Scientist: The target is a YcfA family protein: MAKLPNPTGEELIAALQKIGFCVIRQKGSHVRMKHEDNRVVSIPVHAGKTIGKGLLLKILRDTDLSKDELLDILR
The starting antibody Fv is: VH: EVQLVQSGAEVKKPGESLKISCKGSGYNFLDNGIGWVRQMPGKGLEWMGLILPRFGIIEYSPSFQGQVTISADKSITTAYLQWSSLKASDTAMYYCARIEMEKSMLLASWGQGTLVTVSS VL: DIVMTQTPLSSPVTLGQPASISCRSSQSLVFQDGETFLSWLQQRPGQPPRLLIYEGSKRFSGVPDRFSGSGAGTDFTLKISRVEAEDVGVYYCMQYLNRLITFGGGTKVEIK

This is the structural model for those sequences.
């Protein structure tokens, strides 16, 4: 079982783009991404800060990604 | 004042390389994107692609994937469009535009254009 | 790709009279939260394009109130209530709903 990674918002956005999520809007510190299949996710971006574990798990649910799949796109 | 200033007109021969620039000022470069638009003589607008410098995201229109390279240098707030080997069919006006993202991908500000002429 | 179809191709208009430009998209441009992903651009002769209308109907800063946008779903209209000489140029609709921006073919507005 892979450990939950510790990405920044910027790293996560770049990773999600690899699997078809596109940035469609940014309001303040939050970036909204959309996939062609209508999945939508909001990612907080704060310089140098990693995403908290609870929020990361919510993002995995919203993107329908497993921990292993997330690790693969962060590489 | 928001400005996008593009590099000057170019006259080139087929097979030559070219890199044109678009320098942004008067706004936060990292909170905005830059898109590139081609307009062939007497024709309409064609989307080429974009860069979102904060995230390192570059996206190309399918018609231009592999035909051009989009890049940016954050330290001088400049985006680039480049060709490794120009063709006569690349003769066109090329615009850069600022992508204002708060209201979804708005092309809110436009550069003056760079005319590229490719002829033997 | 979302196809954007503009009509008419050319719109000769008498000064002071209205002009109406139509744009149809191959898919709805309204997303989940009601946001409309459609803009209108103006390109005067010899000039770069400029933004007129965004979100289907919102006038961009500095755009005169004689320009208005309307429509929903797949059918959109740009109206100029009283055409002035400075309104001569080509008008484009534009969408960014699906990753890829696409433009309509343009409508030339000219004084007859």
């Amino acid at each position: 079982m892979a450990k939950l990674p510790n990405p920044t918002g910027e790293e996560l956005i770049a990773a999600l783009q690899k699997i078809g999520f596109c940035v469609i809007r940014q309001k303040g510190s939050h970036v909204r991404m959309k996939h062609e299949d209508n999945r939508v996710v909001s990612i907080p971006v704060h310089a140098g800060k990693t995403i908290g574990k609870g929020l990361l798990l919510k993002i995995l649910r919203d993107t329908d990604l497993s921990k292993d799949e997330l690790l693969d796109i962060l590489r | 004042e928001v400005q996008l200033v593009q590099s000057g007109a170019e006259v080139k021969k087929p097979g030559e390389s070219l890199k044109i620039s678009c320098k942004g000022s008067g706004y936060n470069f990292l909170d905005n994107g830059i898109g590139w638009v081609r307009q062939m003589p007497g024709k309409g607008l064609e989307w080429m692609g974009l860069i979102l410098p904060r995230f390192g995201i570059i996206e190309y229109s399918p018609s231009f994937q592999g035909q051009v390279t989009i890049s940016a240098d954050k330290s001088i707030t400049t985006a680039y469009l480049q060709w490794s080997s120009l063709k006569a069919s690349d003769t066109a006006m090329y615009y850069c535009a600022r992508i204002e993202m708060e209201k979804s991908m708005l092309l809110a500000s436009w550069g003056q254009g760079t005319l590229v002429t490719v002829s033997s | 790709d979302i196809v954007m179809t503009q009509t008419p191709l050319s719109s000769p208009v008498t000064l002071g009279q209205p002009a109406s430009i139509s744009c149809r998209s191959s898919q709805s441009l309204v997303f989940q939260d009601g946001e409309t992903f459609l803009s209108w651009l103006q390109q005067r002769p010899g000039q770069p394009p400029r933004l007129l209308i965004y979100e289907g109907s919102k006038r961009f800063s500095g755009v005169p109130d004689r320009f208005s946008g309307s429509g929903a779903g797949t059918d959109f209209t740009l109206k100029i209530s009283r055409v002035e000489a400075e309104d001569v140029g080509v008008y484009y609709c534009m969408q960014y709903l699906n990753r890829l921006i696409t433009f309509g073919g343009g409508t030339k507005v000219e004084i007859k």
Where do they meet?

Colleague: VH faces a target helix bearing E10, I13 and Q17, and a strand running from C22 to K27. VL meets that strand too, along with target R32, K34 and V40. Numbering is sequential along each chain. Structures and outcomes alike come from comparing computed interfaces, not from measurement.

Scientist: Would VL R to M at position 99 make a stronger or weaker binder?

Colleague: Weaker, by prediction. VL R99, in CDR-L3, rests against target C22. Methionine yields no reliable binding pose, so the reason is unclear.

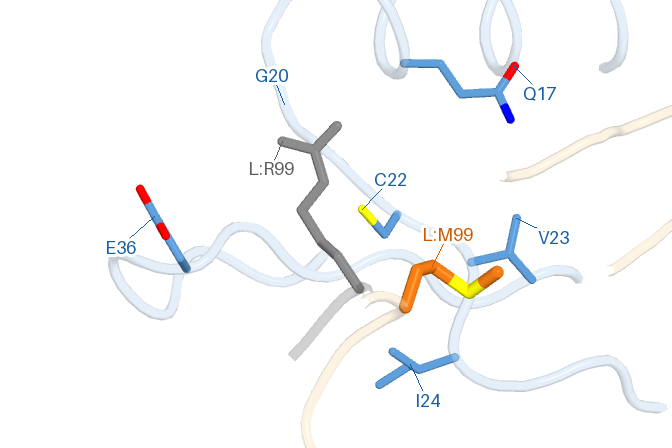
VL R to M at position 99 near target C22 and E36, with the old side chain gray, the new orange and target residues blue. Throughout, dashed lines are the polar contacts of just the one model drawn; the text counts only contacts that most of the models share.

Scientist: Does VH S to Y at position 104 enhance binding?

Colleague: No, it reduces predicted binding. VH S104, in CDR-H3, grazes target I24 and R25. The variant cannot be placed with confidence; perhaps a ring is too bulky here.

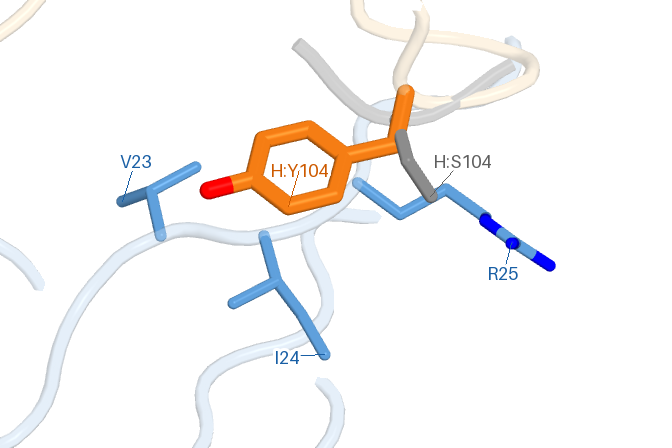
VH S to Y at position 104, beside target I24 and R25.

Scientist: Is it deleterious to combine VH R to N at position 54, VH E to W at 102 and VL R to Q at 99?

Colleague: Yes, severely, in the prediction. VH R54, in CDR-H2, forms a salt bridge with target E10, which neutral asparagine cannot. VH E102 skims target R25 to K27. No dependable pose emerges, and the three effects cannot be separated.

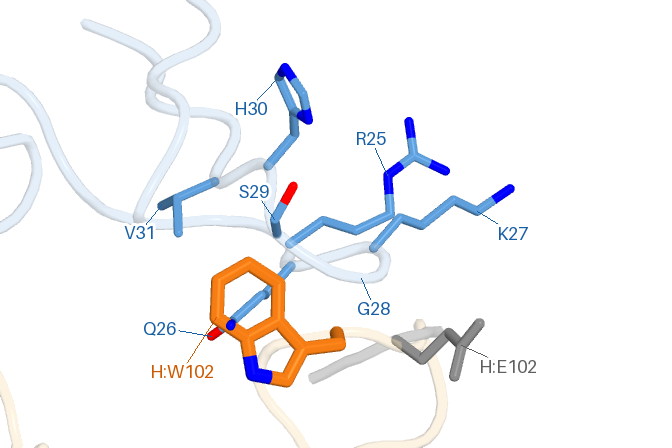
VH E to W at position 102, overlaid on the parent's pose near target R25 to K27.

Scientist: Would VH E to N at position 59 compromise the hold?

Colleague: Unlikely; the predicted hold stays about the same. VH E59 brushes target Q17 and C22. Asparagine hydrogen-bonds to that glutamine without evident benefit, so the starting design remains the parent.

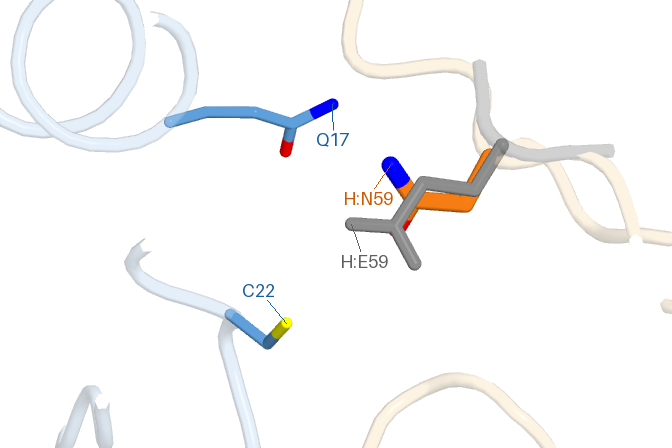
VH E to N at position 59, beside target Q17 and C22.

Scientist: Stronger or weaker with VH S to G at position 104?

Colleague: Stronger, as modelled, and this becomes the parent. Glycine still only grazes target I24 and R25, while VH M101 loses its packing against target Q26, so contacts don't explain the gain. Glycine beating serine, and serine beating tyrosine, suggests limited room.

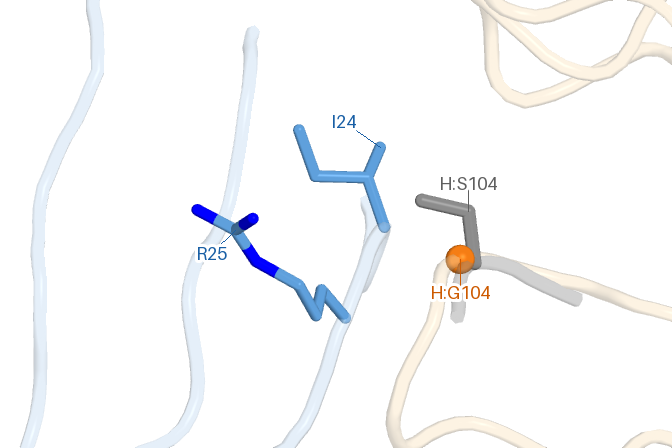
VH S to G at position 104, beside target I24 and R25.

Scientist: Does VH E to I at position 59 enhance binding?

Colleague: No, computed binding falls. Isoleucine settles against target V23, and VH F55 and M101 gain strand contacts. But VH R54 loses its salt bridge, and VH F55 leaves target E10 and I13. The binder seems to trade the helix for the strand.

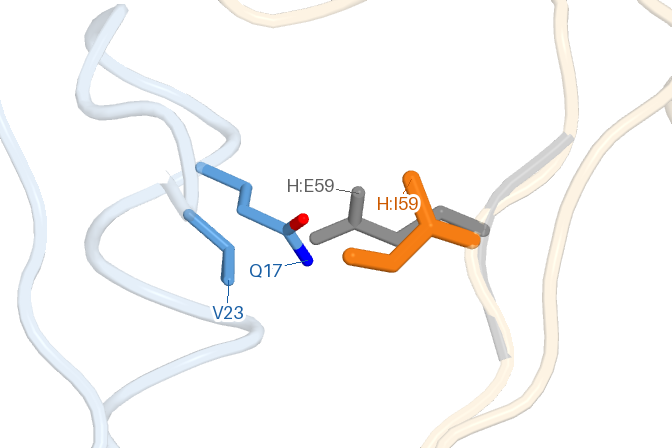
VH E to I at position 59 near target Q17 and V23, with the parent overlaid on the new pose.

Scientist: Is VH R to Y at position 54 deleterious?

Colleague: Yes, the predicted loss is large, with no trustworthy pose. Arginine both lies against target E10 and pairs with its charge. Tyrosine offers bulk without charge, suggesting that the pairing matters.

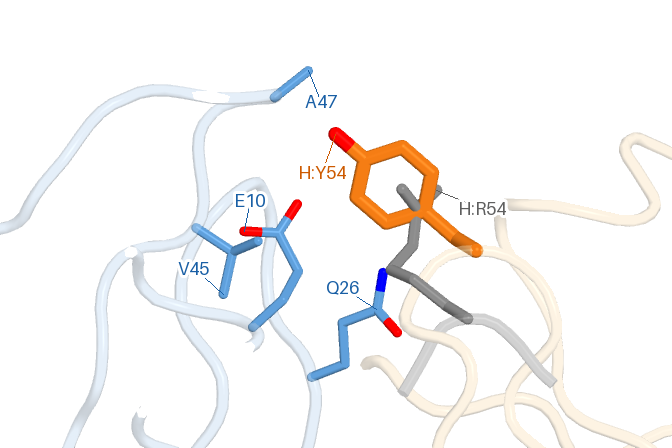
VH R to Y at position 54, near target E10 and V45.

Scientist: Would VH I to T at position 58, with VL L to Y at 97 and R to M at 99, compromise the hold?

Colleague: Yes, it is expected to loosen. The VH T58 backbone hydrogen-bonds to target Q17. VL Y97 keeps leucine's packing against target K34 and adds hydrogen bonds to K34 and N38, while VL M99 still meets target C22. Yet the VH R54 salt bridge and VH F55's helix contacts disappear, which may outweigh those additions.

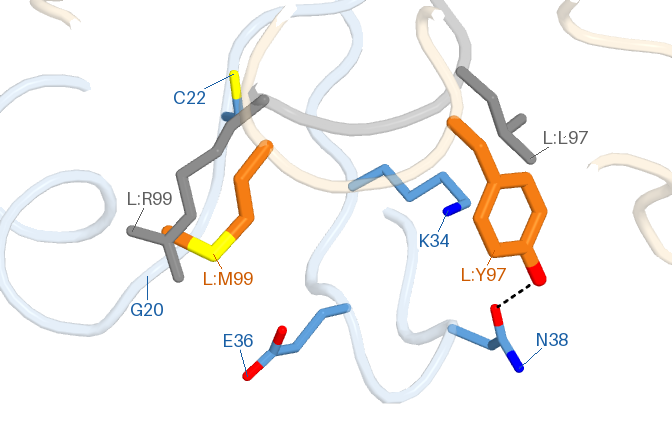
VL L to Y at position 97 and R to M at 99, near target C22, K34 and N38.

Scientist: Stronger or weaker with VH F to M at position 55, VH E to T at 102 and VL R to F at 99?

Colleague: Far weaker, by prediction. The VH F55 ring nestles among target E10, I13, V31 and V45, a largely hydrophobic patch that flexible methionine may fill less well. Without a reliable pose, no single mutation can be blamed.

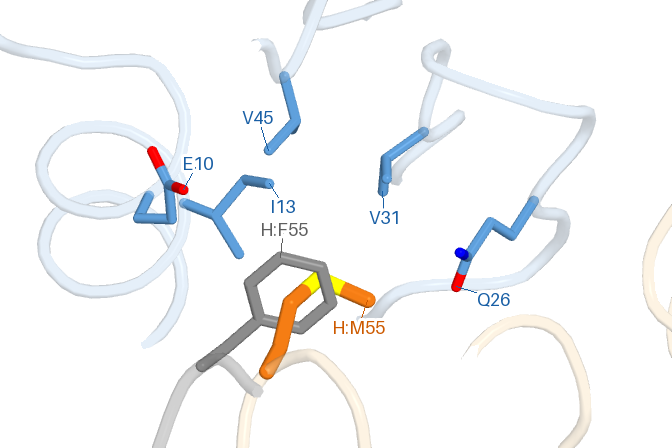
VH F to M at position 55, among target E10, I13, V31 and V45.

Scientist: Does binding improve with VH M to F at position 101, VH M to V at 105 and VL F to D at 31?

Colleague: No, modelled binding drops sharply, and the pose is uncertain. In the parent, VH M101 bonds backbone to backbone with target Q26, VH M105 leans on target I24, and VL F31, in CDR-L1, covers target K34, N38 and V40. Shorter valine and charged aspartate could both sacrifice nonpolar packing.

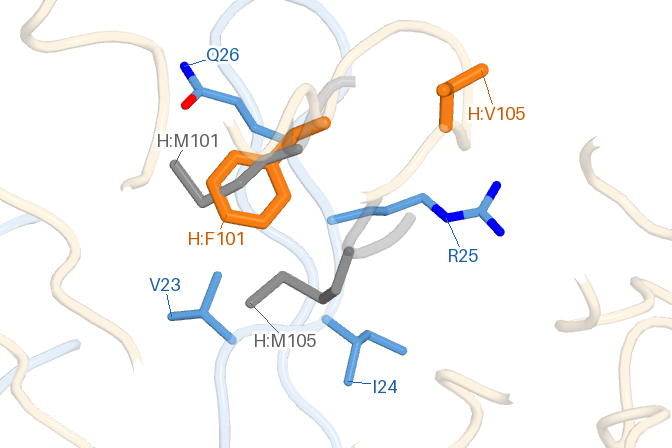
VH M to F at position 101 and M to V at 105, along target V23 to Q26.

Scientist: Is VH M to D at position 101 deleterious alongside VL E to Q at 35 and R to Y at 99?

Colleague: Yes, heavily so in the prediction. VL E35 forms a salt bridge with target R25, and glutamine lacks the necessary charge. That may contribute, but the variant has no dependable pose to inspect.

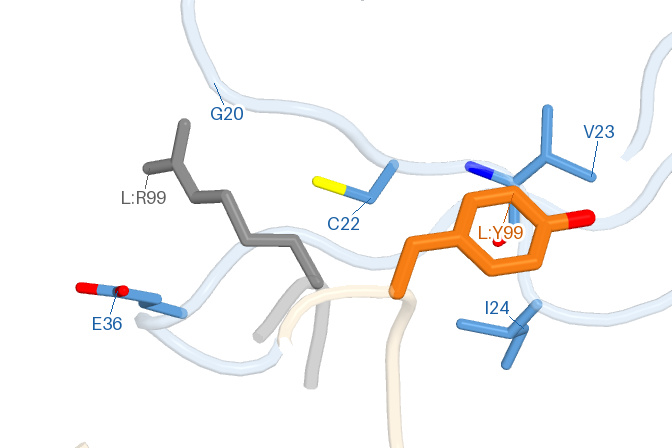
VL R to Y at position 99, overlaid on the parent's pose near target C22 and E36.

Scientist: Would VH M to H at position 101 alone compromise the hold?

Colleague: Yes, the predicted hold is much weaker, with no settled pose. Histidine could in principle keep the backbone bond to target Q26, so I infer that methionine's flexible, nonpolar side chain matters too.

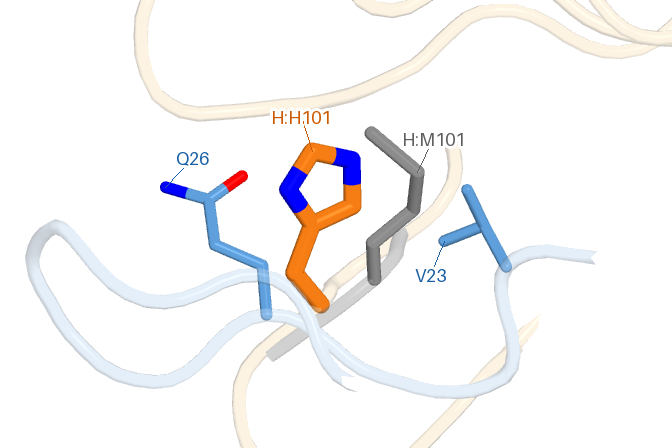
VH M to H at position 101, near target V23 and Q26.

Scientist: Stronger or weaker with VH E to T at position 59, plus VL F to Y at 31 and D to G at 33?

Colleague: Weaker, as computed. VH T59 hydrogen-bonds to target Q17, and VL Y31 keeps target K34 and V40 but loses N38. Glycine removes VL D33's salt bridge to target R32. The helix contacts suffer again: VH R54 loses its salt bridge, VH F55 leaves target I13, and VH I57 leaves target Q17.

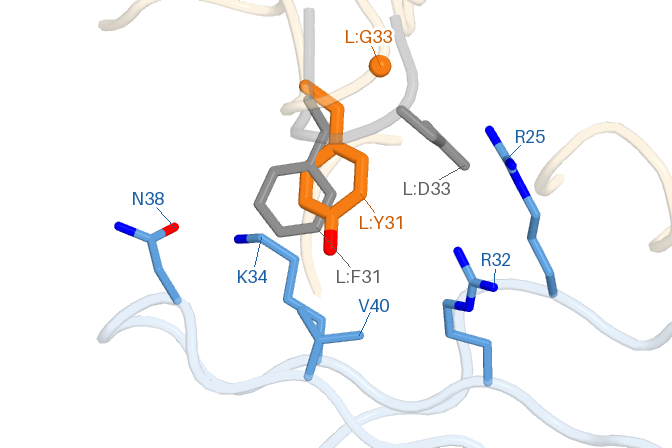
VL F to Y at position 31 and D to G at 33, near target R32, K34 and V40.

Scientist: Does combining VH R to S at position 54, VH G to S at 104 and VL R to Y at 99 enhance binding?

Colleague: No, it greatly reduces predicted binding, leaving no credible pose. It removes the arginines facing target E10 and C22 and undoes the glycine mutation; each may contribute.

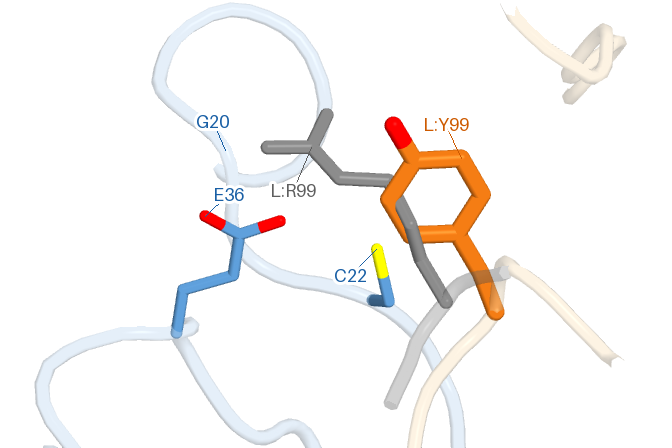
VL R to Y at position 99, overlaid on the parent's pose near target G20, C22 and E36.

Scientist: Is VH E to G at position 102 deleterious?

Colleague: Yes, strongly, as modelled. VH E102 makes only glancing contact with target R25, Q26 and K27, and the variant's placement is unresolved. Glutamate may complement that basic stretch, or glycine may slacken CDR-H3.

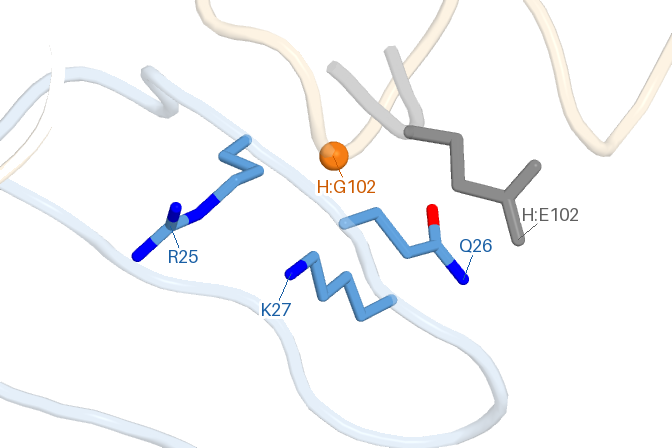
VH E to G at position 102, overlaid on the parent's pose near target R25, Q26 and K27.

Scientist: Would VH D to S at position 31, with VL T to I at 36 and I to F at 101, compromise the hold?

Colleague: Unlikely; it is predicted to tighten, and this becomes the parent. These positions, in CDR-H1, CDR-L1 and CDR-L3, make no lasting target contact before or after, so contacts cannot explain the gain.

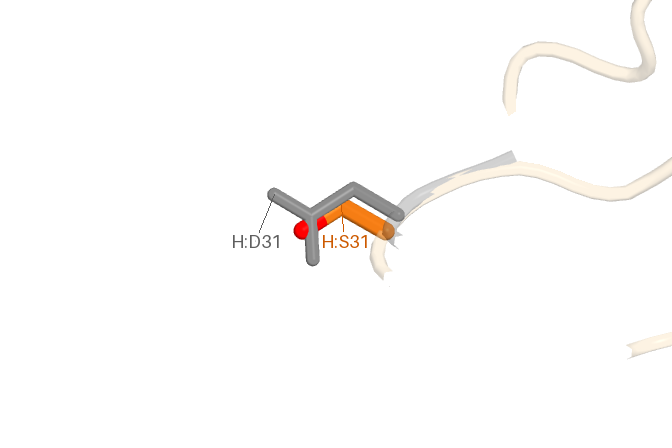
VH D to S at position 31, with no target residue close enough to draw.

Scientist: Stronger or weaker with VL L to P at position 100?

Colleague: Far stronger, by prediction, and it is kept. Neither residue steadily touches the target, but VH I57 gains packing against target I13 and A14, and VL Q32 gains a hydrogen bond to target R32. Proline restricts the backbone, so it may shape CDR-L3 in a way that seats both chains better.

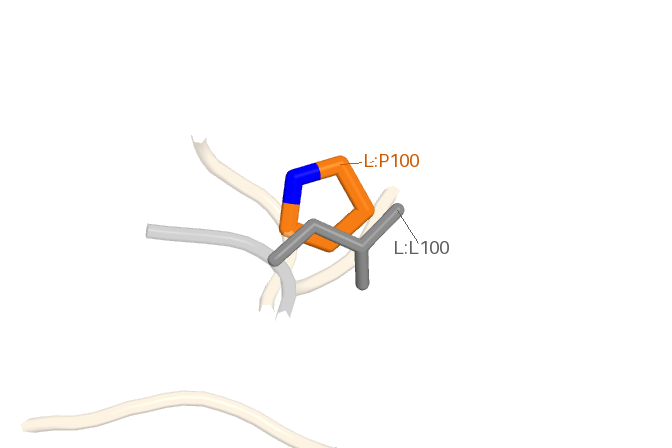
VL L to P at position 100, with no target residue close enough to draw.

Scientist: Which variant is best overall?

Colleague: That last one, predicted to bind far better than the start. It carries VH S31 and G104 with VL I36, P100 and F101: VH: EVQLVQSGAEVKKPGESLKISCKGSGYNFLSNGIGWVRQMPGKGLEWMGLILPRFGIIEYSPSFQGQVTISADKSITTAYLQWSSLKASDTAMYYCARIEMEKGMLLASWGQGTLVTVSS VL: DIVMTQTPLSSPVTLGQPASISCRSSQSLVFQDGEIFLSWLQQRPGQPPRLLIYEGSKRFSGVPDRFSGSGAGTDFTLKISRVEAEDVGVYYCMQYLNRPFTFGGGTKVEIK

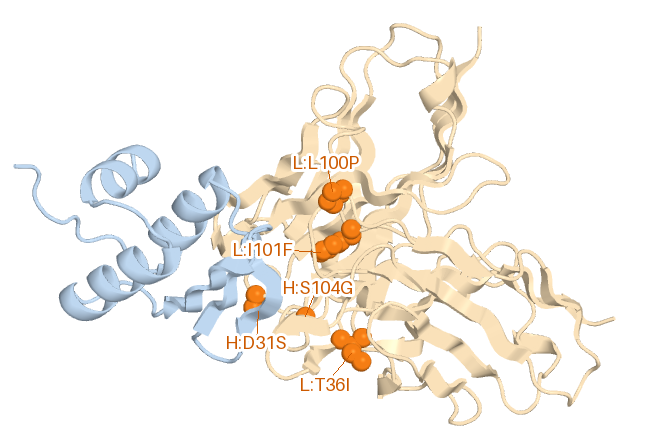
The final complex, with the target pale blue, the binder pale orange and side chains differing from the start as orange spheres.

Scientist: So what does this target want from a binder?

Colleague: At the helix, the predictions favor positive VH R54 against target E10, with hydrophobic VH F55 and I57 around target I13. Along the strand, they favor nonpolar VH L52, M101 and M105, acidic VH E102 and VL E35 near target R25, tiny VH G104, and VL R99 against target C22. Aromatic VL F31 covers target K34 and V40, and proline is preferred at VL position 100. Several of these preferences rest only on contacts or combined mutations.

The predictions argue against bulk at VH position 104, replacing VH R54, M101 or E102 or VL R99, and adding contacts elsewhere at the expense of those on the helix.